# Fitting a nanobody to a charged patch on a biotin carrier protein

A small surface that mixes positive and negative charges poses an awkward chemical problem: a side chain attracted to one residue may be repelled by its neighbour, and any polar group that loses its water needs a new partner. The patch here, made of strands and adjoining loops, belongs to the biotin carboxyl carrier protein subunit of acetyl-CoA carboxylase from a Euryarchaeota archaeon.

Target sequence: MVEDTPYRVEIQDLLHAPTADRDAPGTASTAGRVEVRPPMPGRIVRVAVKPGDRVARHAPLAVLEAMKMQNEIPAPVAGHVREVRVKVGQGVLASDVLVVLEPE

Starting nanobody (VHH): QVQLQESGGGTVQPGGSLKLSCSAAPEYAYLLGGMGWFRQAPGQEREFVAGIWLDDGYAYYADSVKGRFTISRDNAMNAVYLQMNSVKAEDTAVYYCAALRPSGTSLGYEGMDYWGQGTQVTVSS

All structures and effects on binding are a prediction model's presumably reasonable guesses, not measurements. Numbering is sequential along each chain and follows no antibody scheme. Residues belong to the binder unless marked as the target's.

The starting nanobody is the first working design. In CDR2, W53 lies against target R54 and H80, D55 and D56 form salt bridges with target R54, Y58 meets target H80 and E102, and Y60 covers target P51 and G52. In CDR3, T105, S106 and L107 contact target R54, D53 and G52, respectively.

## The CDR2 rings and the CDR3 loop

What does G34S+W53N+Y58I+T105G do to binding?

Result: Predicted binding is reduced, and the mutant cannot be placed reliably. It removes both rings that rest on target H80, along with the hydroxyl that bonds to target E102. Lost packing is a plausible cause, though glycine at 105 could also loosen CDR3.

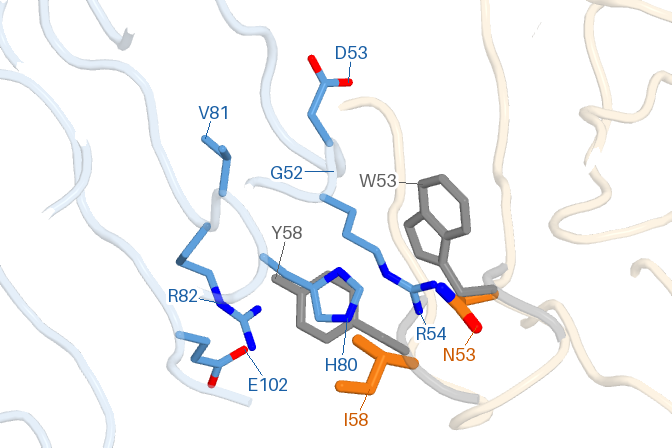
W53N and Y58I on the earlier pose near target R54, H80 and E102, with old side chains gray, new ones orange and target residues blue. The close-ups each come from a single predicted structure, whose polar contacts are dashed; the discussion ignores those that don't recur across predictions.

How does L100A+T105P+M112D+D113L fare?

Result: It is predicted to impair binding, and its pose is uncertain. Of these residues, only T105 has a steady contact, a backbone hydrogen bond with target R54. Proline lacks an amide hydrogen and restricts the backbone, so it may disturb that pairing, while the other mutations may reshape the loop.

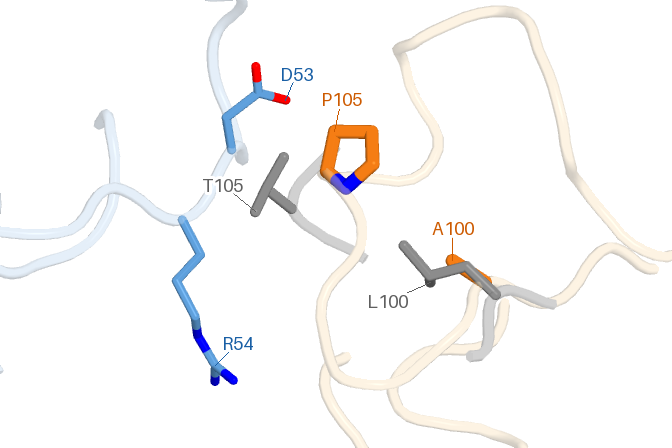
T105P and L100A on the earlier pose, with target D53 and R54.

What follows from D56L+Y58W+S106L+L107I?

Result: Predicted binding is reduced, with no dependable pose. Leucines cannot reproduce the polar bonds from D56 to target R54 and H80, or from S106 to target D53. The surface may become too greasy for these partners, or tryptophan may fit poorly.

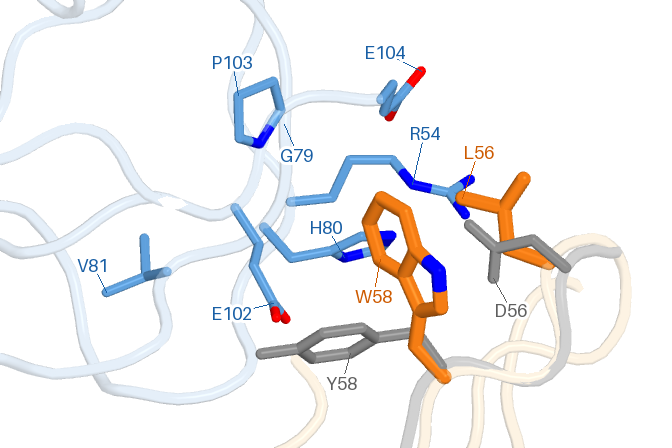
Y58W and D56L on the earlier pose, near target R54, H80 and E102.

What is the effect of Y58K+E110V?

Result: The pair is predicted to impair binding and leaves the pose unresolved. Lysine could in principle pair with target E102, but it gives up the ring against target H80 and brings positive charge near target R82. E110 has no steady contact at this stage, yet its replacement may also matter.

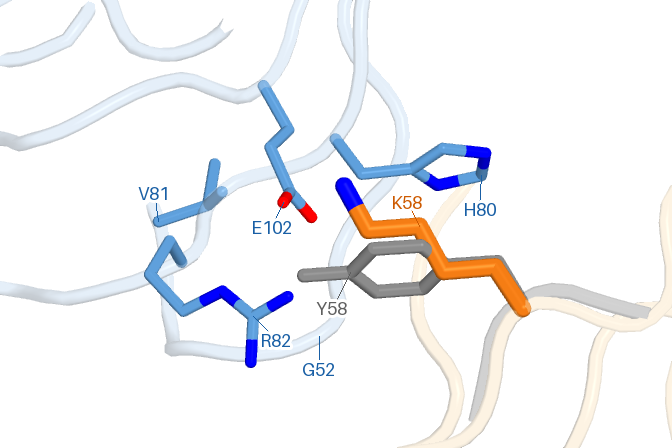
Y58K on the earlier pose, near target H80, R82 and E102.

How does W53Y+Y58F+Y60H+G108Y compare?

Result: Predicted binding is improved, and this mutant becomes the working design. The pose shifts. Y53 keeps tryptophan's hydrogen bond to the backbone of target G52 and its packing against target R54 and H80. F58 loses the hydrogen bond to target E102 but lies against target G52, H80, R82 and E102.

H60 still covers target P51 and G52 and adds a hydrogen bond to that proline's backbone. Y108 bonds to the same backbone and rests on target K50 and P51, where glycine had no steady contact. D56 and T105 gain packing, while L107 loses some. Broader coverage probably helps, but no single mutation can take the credit.

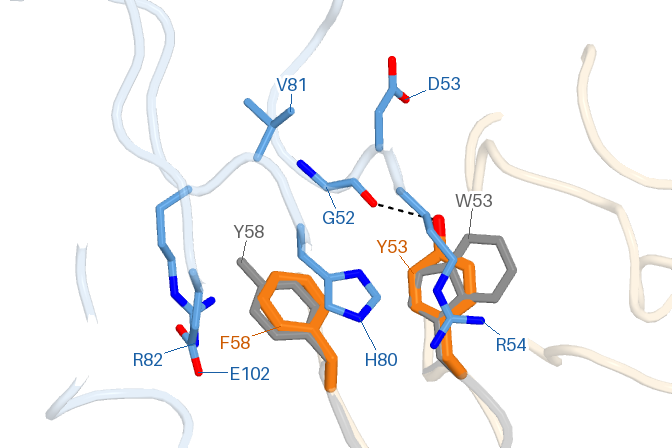
Y58F and W53Y near target R54, H80, R82 and E102, with the old binder laid onto the new pose.

## CDR2 beside target R54, H80 and E104

What happens with D56Q alone?

Result: Predicted binding is sharply reduced, and no reliable pose emerges. D56 forms a salt bridge with target R54 and both touches and hydrogen-bonds to target H80, though it sits near the like charge of target E104. Glutamine removes attraction and repulsion together, and its extra length may spoil the fit.

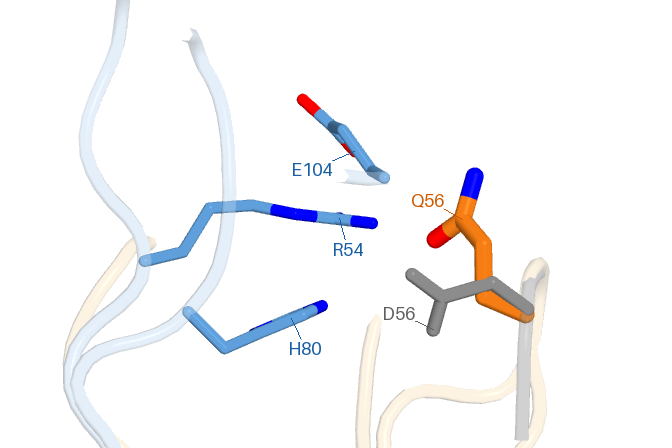
D56Q on the earlier pose, with target R54, H80 and E104.

Where does Y53I+D55F+F58Y+Y108M lead?

Result: It is predicted to impair binding greatly, with the pose in doubt. The rings at 53 and 108 disappear, as does the charge that pairs D55 with target R54. Any of these losses could outweigh restoring a hydroxyl at 58.

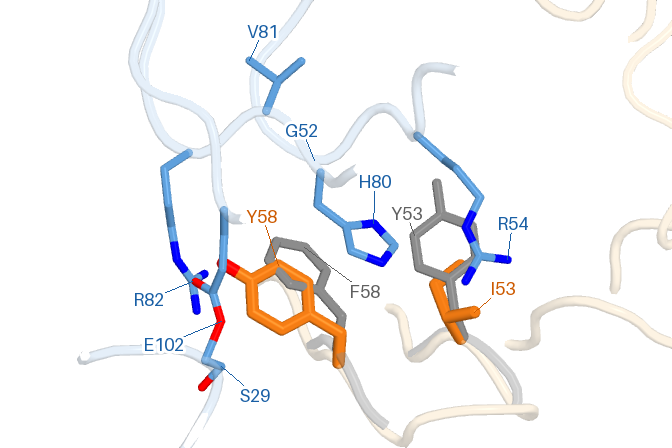
F58Y and Y53I on the earlier pose, near target G52, R54, H80 and E102.

What does D56T do?

Result: It is predicted to improve binding and is carried forward. T56 gives up the salt bridge to target R54, keeps the hydrogen bond and packing with target H80, and now rests against target E104. Glutamine is also neutral, so charge removal alone is not the explanation. A short polar side chain probably relieves repulsion while preserving the fit.

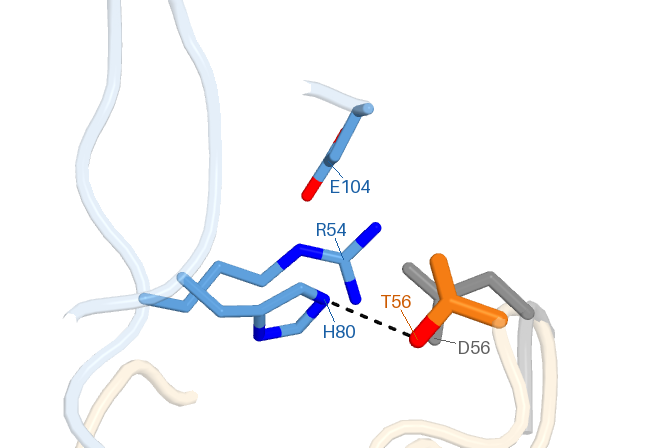
D56T with target R54, H80 and E104.

## Around target P51 and G52

How does binding respond to A59L+G104D+L107V+Y108H?

Result: Predicted binding is greatly reduced, and the placement is unreliable. A59, G104 and L107 only graze the target, whereas Y108 engages target K50 and P51. Histidine may not reach as far, and the larger residues at 59 and 104 may crowd the interface.

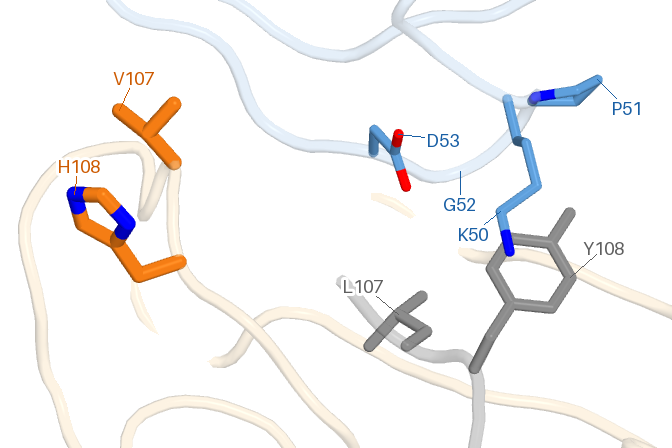
Y108H and L107V on the earlier pose, near target K50, P51 and G52.

What comes of Y53A+H60E+L107M+Y108I?

Result: This mutant is predicted to impair binding severely and has no settled pose. It removes three rings that hydrogen-bond to the target backbone between P51 and R54, which likely costs both packing and polar anchoring.

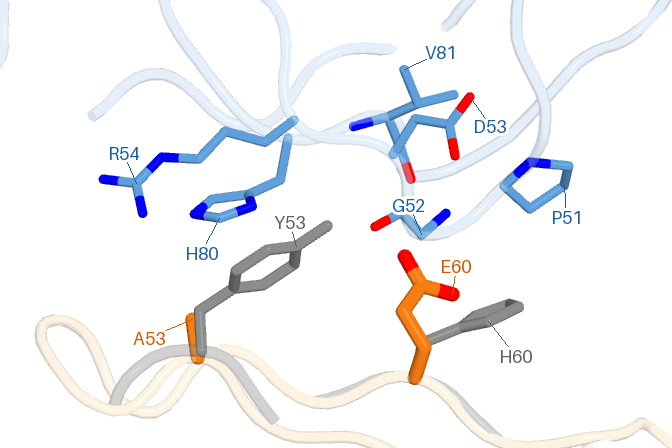
Y53A and H60E on the earlier pose, near target P51, G52, R54 and H80.

What about S106P by itself?

Result: Predicted binding is strongly reduced, without a trustworthy pose. S106 now only brushes target D53, so its contact hardly explains the loss. Proline may distort the loop that positions T105 and Y108.

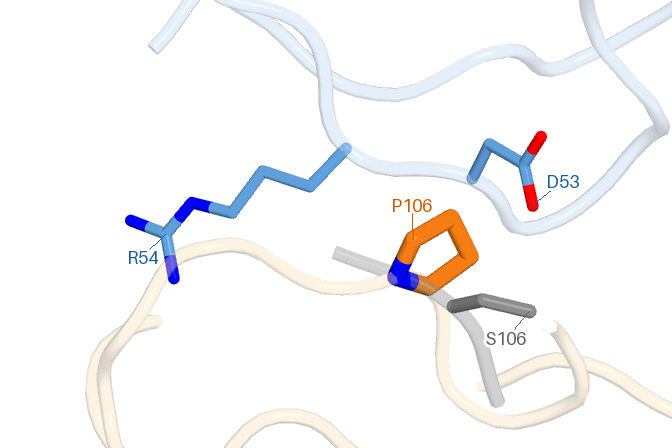
S106P on the earlier pose, with target D53 and R54.

How does Y53H+F58V perform?

Result: It is predicted to impair binding markedly, and its placement is uncertain. Y53 and F58 both lie against target H80 and between them reach target G52, R54, R82 and E102. Smaller side chains probably cannot span this surface, though the two effects cannot be separated.

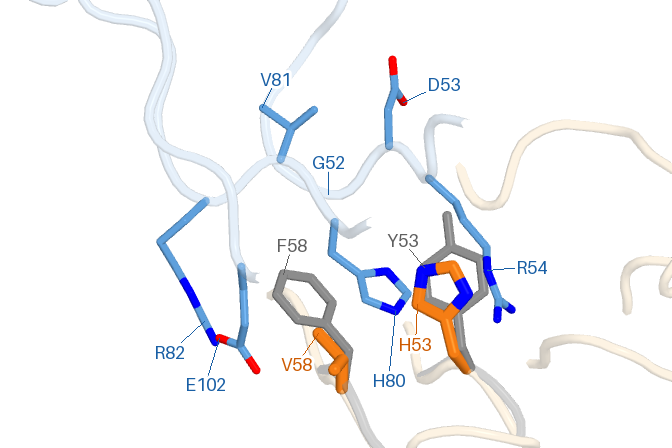
Y53H and F58V on the earlier pose, near target G52, R54, H80 and R82.

What does L107V do on its own?

Result: Predicted binding is reduced. Valine, like leucine, just skims target G52. Elsewhere, E110 gains a salt bridge to target K50 while T105 loses its packing against target R54, which suggests an unfavorable adjustment of the loop.

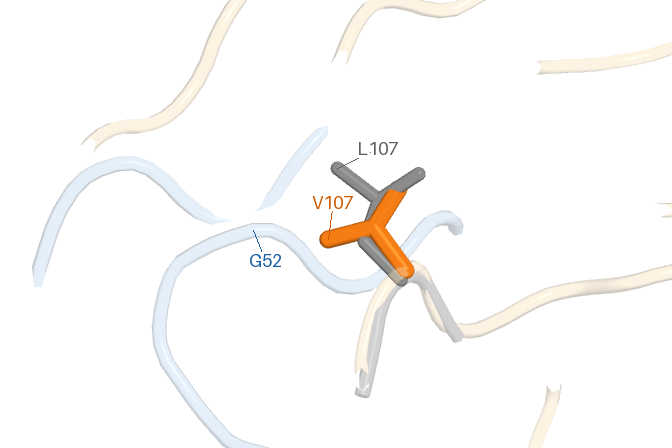
L107V beside target G52.

## CDR1

What is the outcome of Y28S+L31R?

Result: Predicted binding is improved, and both mutations join the working design. Neither position touches the target steadily before or after, so the contacts do not explain the gain.

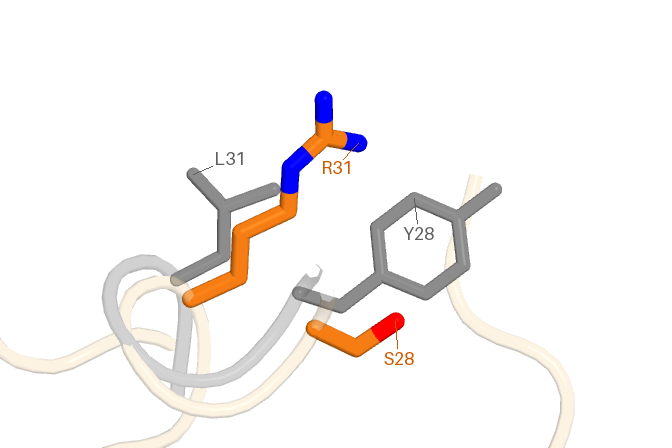
Y28S and L31R, with no target residue close enough to be drawn.

## The CDR2 and CDR3 face

How does Y53N+F58A+H60Y+S106E turn out?

Result: Predicted binding is heavily reduced, and no convincing pose appears. The rings against target H80 are lost, and glutamate at 106 may be repelled by target D53. Returning to tyrosine at 60 could also cost the hydrogen bond to target P51.

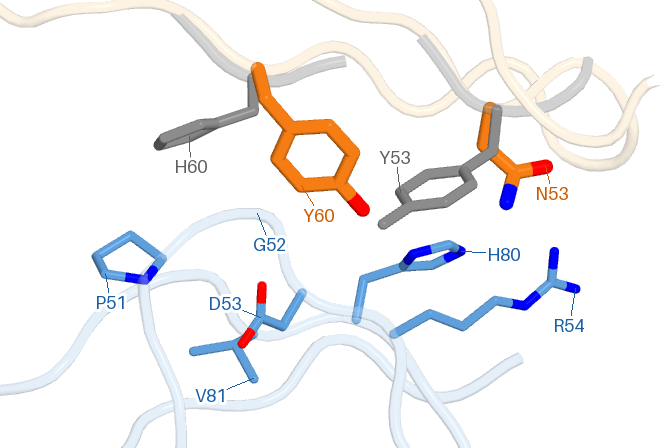
Y53N and H60Y on the earlier pose, near target P51, G52, R54 and H80.

What change does L107F bring?

Result: It is predicted to impair binding. The larger ring still makes only glancing contact with target G52. S106 gains hydrogen bonds to target K50 and D53, but Y108 loses its packing against target K50 and P51 and its bond to the target backbone. The new bonds apparently do not repay that loss.

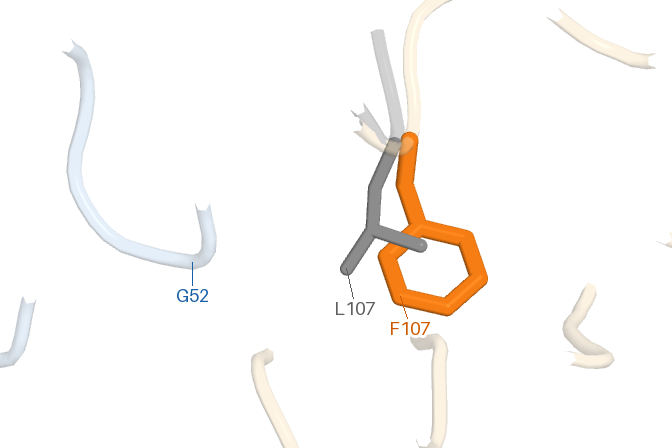
L107F beside target G52.

## The whole interface

The best design carries Y28S+L31R+W53Y+D56T+Y58F+Y60H+G108Y. Its predicted binding is greatly improved over the start, and its interface is modelled with confidence.

Final sequence: QVQLQESGGGTVQPGGSLKLSCSAAPESAYRLGGMGWFRQAPGQEREFVAGIYLDTGFAHYADSVKGRFTISRDNAMNAVYLQMNSVKAEDTAVYYCAALRPSGTSLYYEGMDYWGQGTQVTVSS

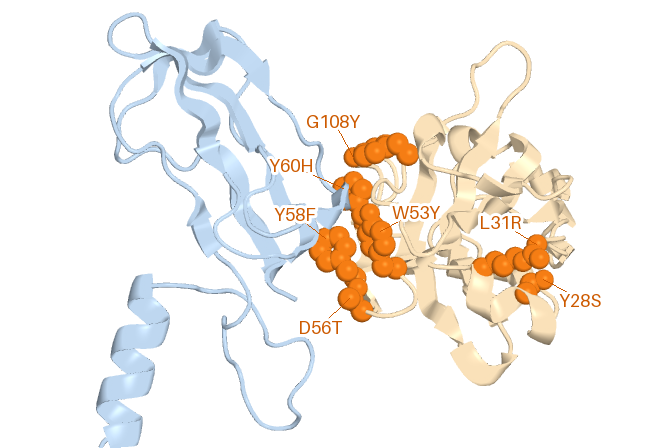
The final complex, with the target pale blue, the binder pale orange and side chains that differ from the start as orange spheres.

The predictions favor rings that cover this charged patch, several of them also hydrogen-bonding to exposed backbone. Y53 bonds to target G52 and lies against target R54 and H80, F58 spans target H80, R82 and E102, and H60 and Y108 hold target P51. Acidic residues suit positions facing positive charge: in the final model, D55 pairs with target R54 and E110 with target K50. Position 56, between target H80 and E104, does best with short, neutral, polar threonine.

In CDR3, the predictions favor keeping the backbone bond from T105 to target R54, and leucine over valine or phenylalanine at 107. They argue against glutamine at 56, proline at 106, and combinations that shrink or remove the interface rings.